Swapping Side Chains on a Nanobody Against a Spore Coat U Domain

The surface our binder covers is a patch of strands and loops on one side of the target, the spore coat protein U domain-containing protein from Alphaproteobacteria. It mixes greasy side chains with charged ones and has a good deal of exposed backbone. The binder is a nanobody, a single antibody domain that grips mainly with its loops. Every structure and every binding effect described here was computed, and none was measured.

Target sequence: MQLSKVAALALIASCPSLLSVSRAAAVSECSISGTLADWGENSTADIDLTSGGSCQLPIKIRGTVSGSDISQKPSHGKLKRLNLSTFEYKAKAKYKGSDTFAIKATGQGPTASGTSVITVHATIK

Starting nanobody sequence: QVQLQESGGGLVQTGGSLRLSCKASGRTFSSYDMAWSRQAPGKQREFVASIDTSGSITYYSGSVKGRFTVSRDNAKETVYLQMNDLKPEDSAVYYCAARSKSDGTYDEADVDYWGRGTQVTVSS

Computed backbone of the complex, before any changes:
Amino acid sequence: MQLSKVAALALIASCPSLLSVSRAAAVSECSISGTLADWGENSTADIDLTSGGSCQLPIKIRGTVSGSDISQKPSHGKLKRLNLSTFEYKAKAKYKGSDTFAIKATGQGPTASGTSVITVHATIK
Amino acid sequence: QVQLQESGGGLVQTGGSLRLSCKASGRTFSSYDMAWSRQAPGKQREFVASIDTSGSITYYSGSVKGRFTVSRDNAKETVYLQMNDLKPEDSAVYYCAARSKSDGTYDEADVDYWGRGTQVTVSS
């Protein structure tokens, strides 16, 4: 049985069983390491991905996101908003190195509300 | 029902390293987000680190980011905490936690199962 990987998820996200076996193209191999933050606090995240790969970046602050935008564009990839609480970074094909970008979000939660800037440092290999 | 058992605690000097393990027994480790919390005497338990079911999304408290690394091995049903550059303020009982709810930041109210804890003591 030939195994492939997949992102969009009726398919068992996790592991082996379809006509085309891979992680789905919408969920590339991407790791995210962030600092816990609340609304009104700025934070950083580090992401690791491969050249030409994509990374979905959820805004993981408890509560509701009421607004979001790109506050610093990347230099070696593209960043787009998929919805208020989720962005997608796609690294330039064949580029290996670092990139930096930032997302500005406004929201409210049970302990705080306000504006947070999340600065993302990408390592692309 | 899931049981969590931490190990790897001990006494270490400032600047040293320890690696904690949390072995899950029972059912469906791979369906839980996992976290580490710690509690020093006379203080409230505080968040240390968390890792999602896939192992690819991690969060840290600001006091440990850059020094601690959380990881998981779903085949071994184990979550790890690598602690480097340890400081006396890291001394605490460290608890492993499993939760099925994943809505962003860590909230102890969402924890389904707690471990019994392992003591870490950092001497100066």

Residues are counted straight along each chain, not by an antibody numbering scheme. On the target, the patch runs along the strand from Ser31 to Thr35, with Glu29, Leu36, Asp46, Pro58, Lys60 and Arg62 around it. In the starting model, the binder's second loop (CDR2) lay along that strand. Its Ser56, Thr58 and Tyr60 paired backbone to backbone with the target, while Ile57 packed on the target's Ile32. Framework residue Phe47 sat on Leu36, and framework Lys65 formed a salt bridge with Asp46. The third loop (CDR3) covered the Arg62 side. Each step below was tried on the current lead, the best design up to that point.

1. The first step paired Y59N in CDR2 with D107A in CDR3. Tyr59 had packed on the target's Gly34 and Lys60, and Asp107 had held Arg62 through a salt bridge. Predicted affinity fell sharply, and the starting design stayed the lead. The model could not place the new complex reliably, so there are no new contacts to read. A likely reason is that the pair gave up an aromatic ring and a negative charge facing Arg62, though the two losses can't be separated.

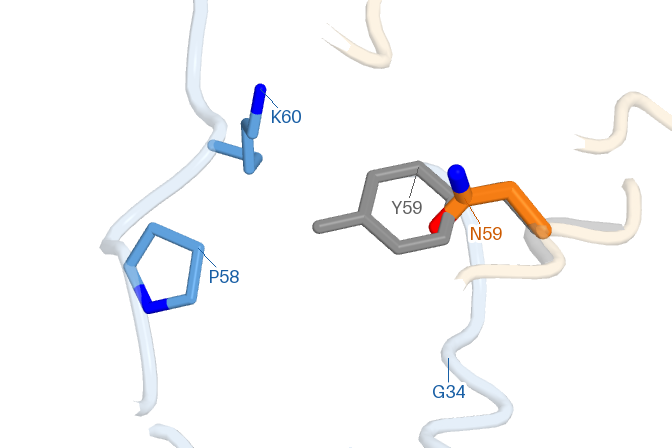
Close-up of Y59N, laid onto the earlier design's pose, near target residues Gly34, Pro58 and Lys60, with the old side chain in gray, the new one in orange and the target in blue. Each close-up shows one of several predicted models, with close polar atoms joined by dashes; the discussion ignores those that don't recur across predictions.

2. Next came two neighbors in CDR2, S56Q and I57Q. Ser56 had paired its backbone with the target's Ile32, and Ile57 had packed on that same residue. Predicted affinity was essentially unchanged, so the lead did not move. Gln56 kept the backbone pairing and added a hydrogen bond to Glu29 and packing on Ser31, while Gln57 still packed on Ile32. Perhaps the polar gains only offset the loss of a greasy side chain at 57.

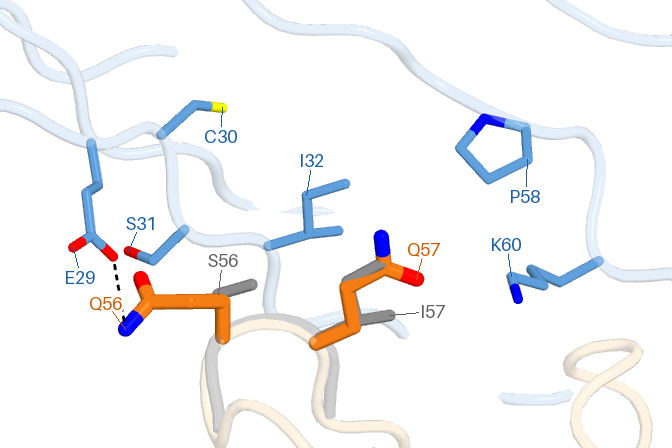
Close-up of S56Q and I57Q beside target residues Glu29, Ser31 and Ile32.

3. This step combined D52N and T58V, both in CDR2. Asp52 had no steady contact with the target. Thr58 paired its backbone with Ile32 and Gly34, and its side chain hydrogen-bonded to Ser33 and to the backbone of Ile32. Predicted affinity rose, and both swaps were carried forward into a new lead. Val58 kept the backbone pairing, lost the side-chain hydrogen bonds and packed on Ser33. The contacts alone don't explain why that trade was favorable, and D52N may have contributed.

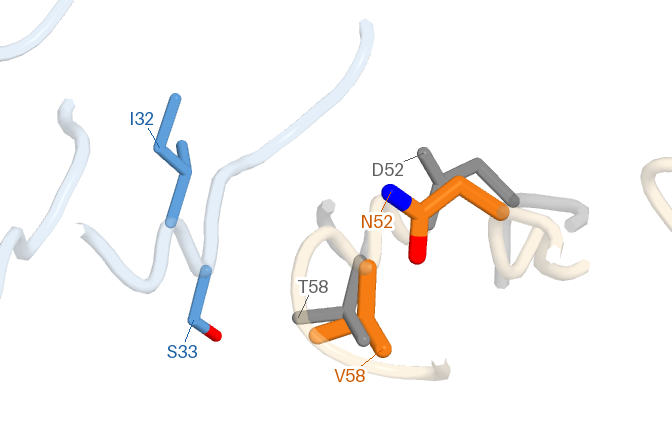
Close-up of T58V and D52N near target residues Ile32 and Ser33.

4. Here V58T put threonine back at position 58, alongside Y106F in CDR3. Val58 had its backbone pairing and its packing on Ser33; Tyr106 had only light contact with Leu36, Lys60 and Arg62. Predicted affinity fell, and the current lead was kept. Thr58 held the backbone pairing but no longer packed on Ser33, and Phe106 made no steady contact. Losing that packing is a plausible cause, but the change at 106 clouds the picture.

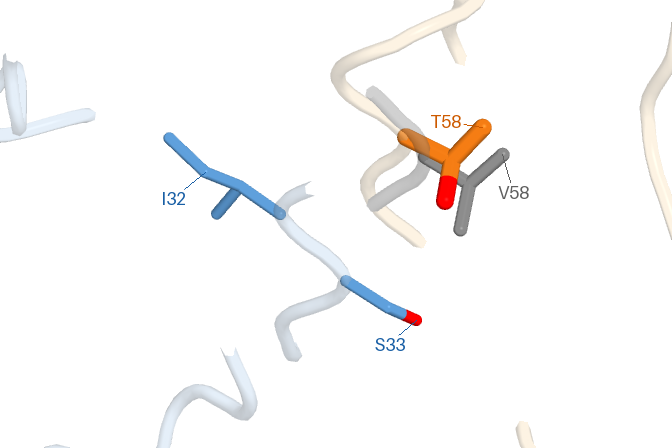
Close-up of V58T near target residues Ile32 and Ser33.

5. Both swaps now fell in CDR3: R99L and G104T. Arg99 had no steady contact with the target, and Gly104 only brushed Pro58, Ile59 and Lys60. There was no real change in predicted affinity, and the lead stood. Leu99 still touched nothing steadily, and Thr104 made light contacts from Ile59 to Gly63. Nearby, the binder's Asp103 gained a backbone hydrogen bond to Lys60, while Lys65 lost its packing on Thr35. Those small shifts may simply have cancelled out.

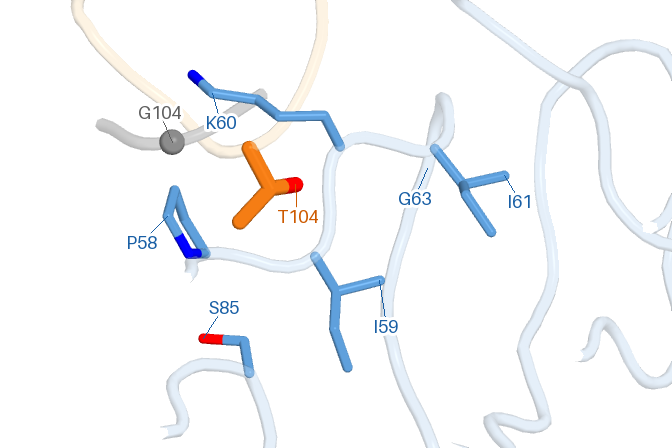
Close-up of G104T near target residues Pro58, Ile59, Lys60 and Ile61.

6. The next pair was Y59K in CDR2 and T105E in CDR3. Tyr59 was packing on Gly34 and Lys60, while Thr105 lay lightly against the stretch from Ile59 to Gly63. Predicted affinity dropped a long way, and neither swap was kept. Again the model gave no dependable placement. Lys59 would bring a positive charge toward the target's own Lys60 and remove the ring, which may be part of the trouble, but T105E could share the blame.

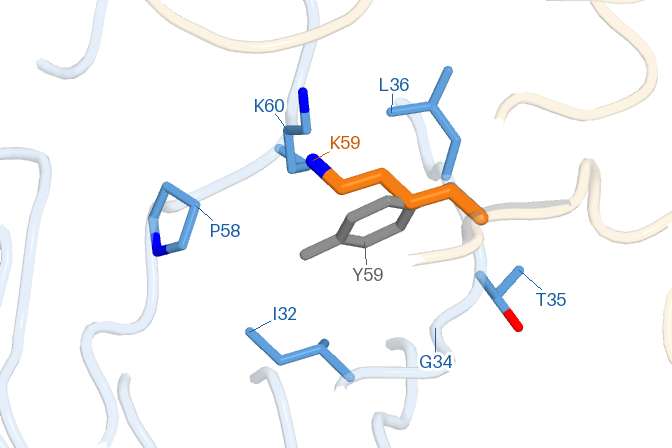
Close-up of Y59K, laid onto the earlier design's pose, near target residues Gly34, Leu36, Pro58 and Lys60.

7. This step was a single swap, S56R in CDR2. In the current lead, Ser56 offered only its backbone pairing with Ile32. Predicted affinity rose, and Arg56 joined the lead. The backbone pairing survived, and the new side chain packed on the target's Glu29. Opposite charges attract, which probably helped, and with no other swap present the gain belongs to this one.

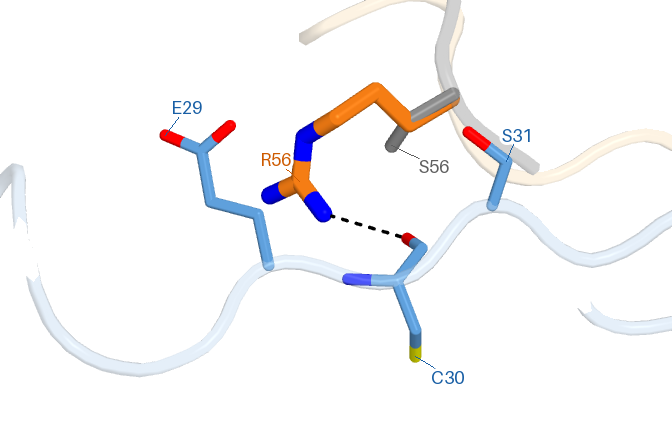
Close-up of S56R near target residues Glu29, Cys30 and Ser31.

8. Y59A was tried together with R99S. Tyr59 still packed on Gly34 and Lys60, and Arg99 still had no steady contact. The result was a large fall in predicted affinity, and the lead was unchanged. Ala59 only grazed Gly34 and Leu36, the whole pose shifted, and Lys65 lost its packing on Thr35. Ser99 touched nothing steadily. The likeliest reason is that alanine is too small to cover the surface the ring had covered.

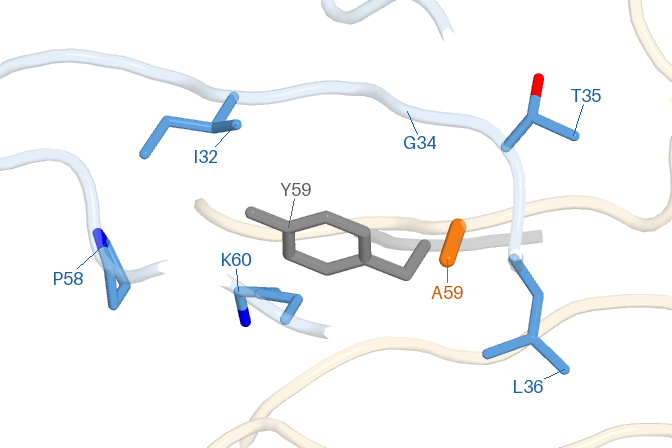
Close-up of Y59A near target residues Gly34, Leu36, Pro58 and Lys60.

9. Another single swap followed, V58I, which adds just one carbon. Val58 was pairing its backbone with Ile32 and Gly34 and packing on Ser33. Predicted affinity fell steeply, so valine stayed in the lead. Ile58 kept the backbone pairing but not the packing on Ser33, and over in CDR3, Thr105 lost its packing on Arg62. The extra bulk may fit poorly here, though the size of the drop is more than these contacts explain.

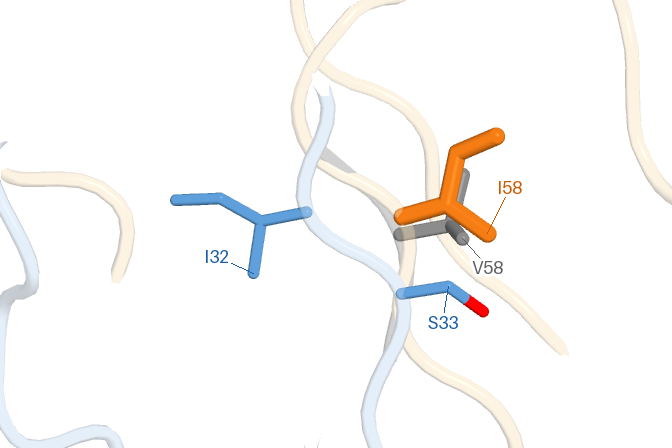
Close-up of V58I near target residues Ile32 and Ser33.

10. Y59W came next, with R99G. Tyr59 packed on Gly34 and Lys60; Arg99 still met nothing steadily. Predicted affinity went up, and both swaps entered the lead. Trp59 packed on Ile32, Gly34, Thr35, Pro58 and Lys60, a wider reach than tyrosine had. Gly99 made no steady contact, while Lys65 lost its packing on Thr35 and Thr105 its packing on Arg62. Tryptophan's larger aromatic surface is the probable reason, although R99G was not tested apart from it.

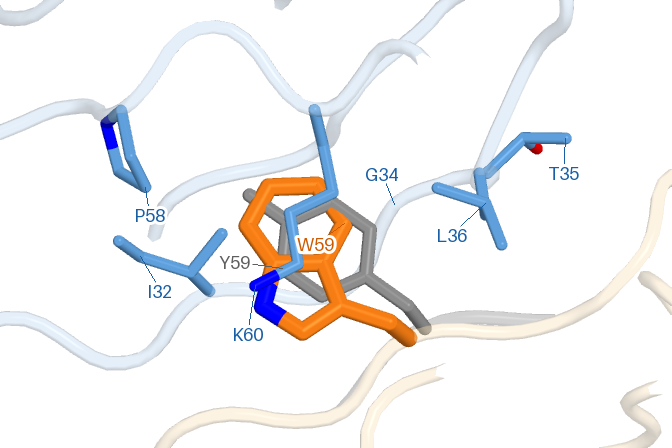
Close-up of Y59W near target residues Ile32, Gly34, Thr35, Pro58 and Lys60.

11. Two CDR2 neighbors changed together, V58L and W59D. Val58 held its backbone pairing and its packing on Ser33, and Trp59 covered its five target residues. Predicted affinity collapsed, and the lead stayed put. No trustworthy pose came out of the model. Asp59 would carry a charge opposite to that of Lys60, but it has no broad aromatic surface, and that loss may matter more.

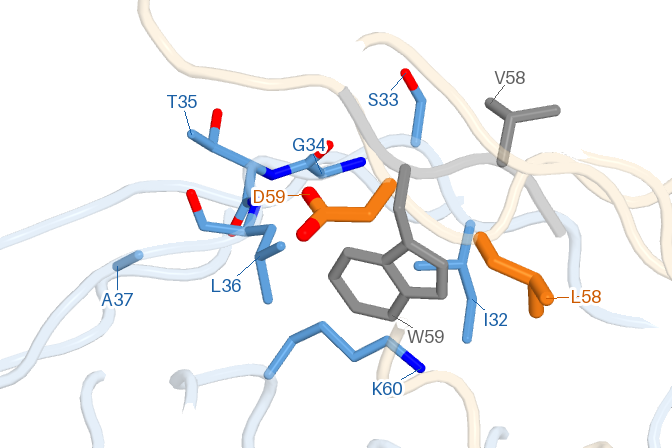
Close-up of W59D and V58L, laid onto the earlier design's pose, near target residues Ser33, Gly34, Thr35 and Lys60.

12. This step joined W59K to D103I in CDR3. Trp59 had its broad packing, and in the current lead Asp103 packed on Lys60 and formed a salt bridge with it. Predicted affinity fell heavily, and the lead was retained. The binder settled in a different pose: Lys59 packed on Thr35, Leu36 and Ala37, while Ile103 packed on Leu36, Ala45, Leu57 and Pro58 and paired its backbone with Lys60. New greasy contacts apparently did not make up for the lost ring and the lost negative charge.

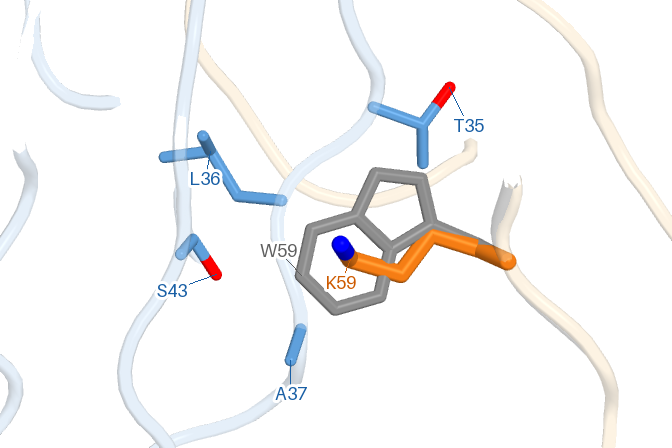
Close-up of W59K, with the old binder laid onto the new pose, near target residues Thr35, Leu36 and Ala37.

13. W59D returned, this time with G104E in CDR3. Trp59 was packed as before, and the backbone of Gly104 hydrogen-bonded to Arg62. Predicted affinity again fell by a wide margin, and nothing was carried forward. The model offered no pose worth reading. As before, a small charged side chain probably cannot stand in for tryptophan, though G104E may have added to the damage.

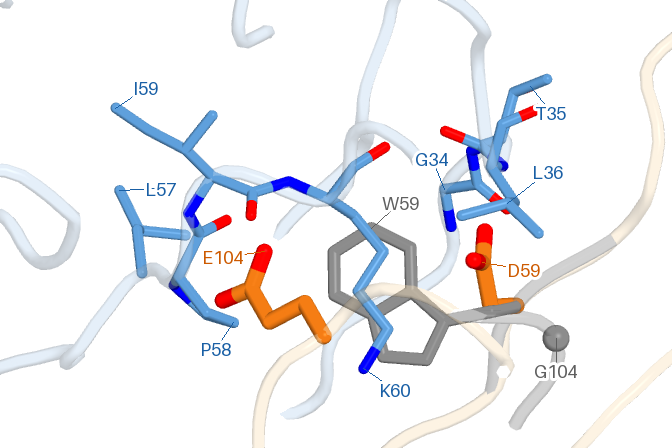
Close-up of W59D and G104E, laid onto the earlier design's pose, near target residues Gly34, Thr35, Pro58 and Lys60.

14. I57L and D103E are both conservative on paper. Ile57 packed on Ile32, and Asp103 held Lys60 through packing and a salt bridge. Predicted affinity suffered a large fall, and the lead survived. Leu57 still packed on Ile32, but Glu103 had no steady contact with the target. Glutamate has the same charge but is longer, so length may matter at 103.

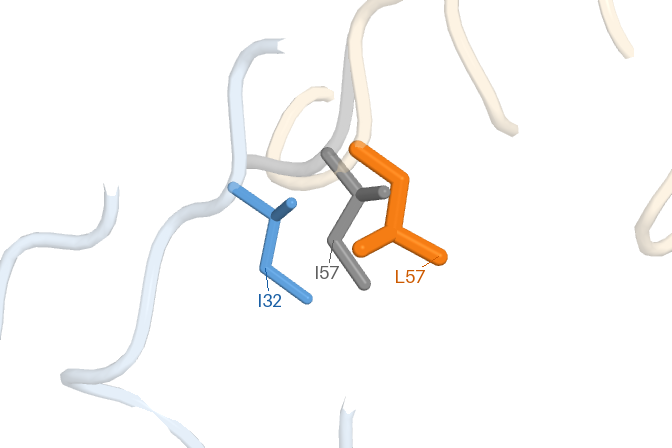
Close-up of I57L near target residue Ile32.

15. V58Y and G104Y placed two large rings in the interface. Val58 had its backbone pairing and its packing on Ser33, and Gly104 its backbone hydrogen bond to Arg62. Predicted affinity went down sharply, and neither tyrosine was kept. Tyr58 preserved all of valine's contacts, and Tyr104 packed on Lys60 but lost the bond to Arg62. Meanwhile, Trp59 lost its packing on Ile32 and Pro58. Added bulk may have disturbed the tryptophan.

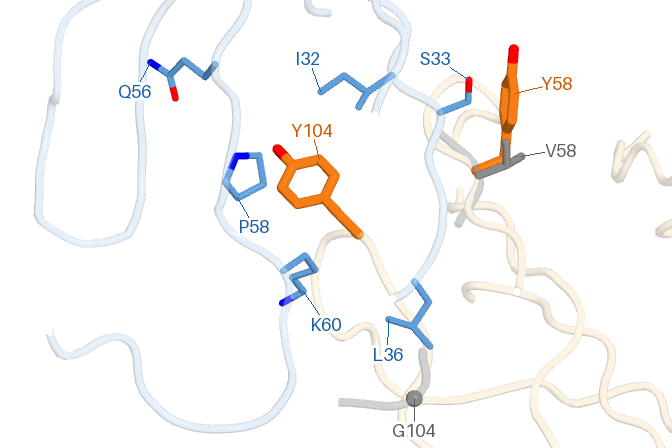
Close-up of V58Y and G104Y near target residues Ile32, Ser33, Pro58 and Lys60.

16. The last step set I57P beside D103A. Ile57 packed on Ile32, and Asp103 still had its salt bridge with Lys60. Predicted affinity fell far below the lead, which remained in place. The model found no convincing pose. Alanine removes the charge that met Lys60, a likely contributor, but proline at 57 cannot be ruled out.

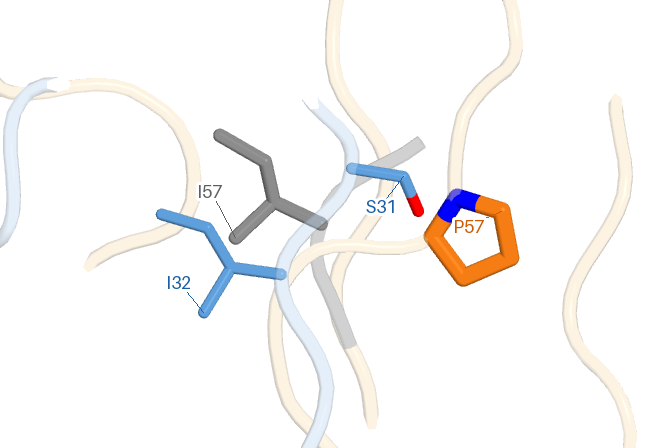
Close-up of I57P near target residues Ser31 and Ile32.

The best design overall was therefore the lead from step 10, which carries D52N, S56R, T58V, Y59W and R99G. Its predicted affinity is far above that of the starting nanobody, and its modelled interface is confident.

Final nanobody sequence: QVQLQESGGGLVQTGGSLRLSCKASGRTFSSYDMAWSRQAPGKQREFVASINTSGRIVWYSGSVKGRFTVSRDNAKETVYLQMNDLKPEDSAVYYCAAGSKSDGTYDEADVDYWGRGTQVTVSS

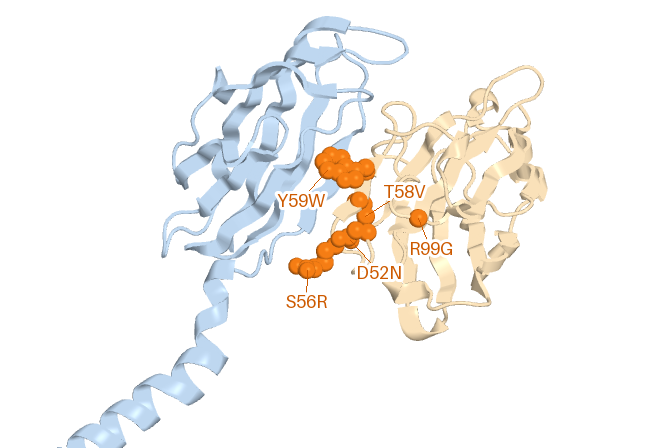
The whole final complex, with the target in pale blue, the binder in pale orange and the side chains that differ from the start shown as orange spheres.

So what does this target want from a binder? The predictions favor a CDR2 that pairs its backbone with the strand around Ile32 and Gly34 and puts a broad aromatic side chain at position 59. Tryptophan did best there. Asparagine, lysine, alanine and aspartate all came with large predicted losses, though always alongside another swap.

At 58, valine is favored. Isoleucine failed on its own in the predictions, while threonine, leucine and tyrosine fared worse in pairs. Keeping that side chain small and greasy looks wise. At 56, arginine is favored, with its positive charge near Glu29, although that packing is not among the final model's main contacts. At 57, isoleucine rests on Ile32. Glutamine was tolerated alongside S56Q, and the losses with leucine and proline came with changes at 103.

In CDR3, the predictions favor aspartate at 103, facing Lys60. Isoleucine, glutamate and alanine all coincided with large losses, but never alone. Glycine at 104 uses its backbone to reach Arg62; threonine looked neutral in an earlier lead, while glutamate and tyrosine came with steep falls. Framework Lys65, which meets Asp46, was never varied, nor were Phe47 and Tyr60, so their value is inferred from contacts alone.

What to avoid, then, is shrinking or charging position 59, adding bulk at 58, or giving up the aspartate at 103.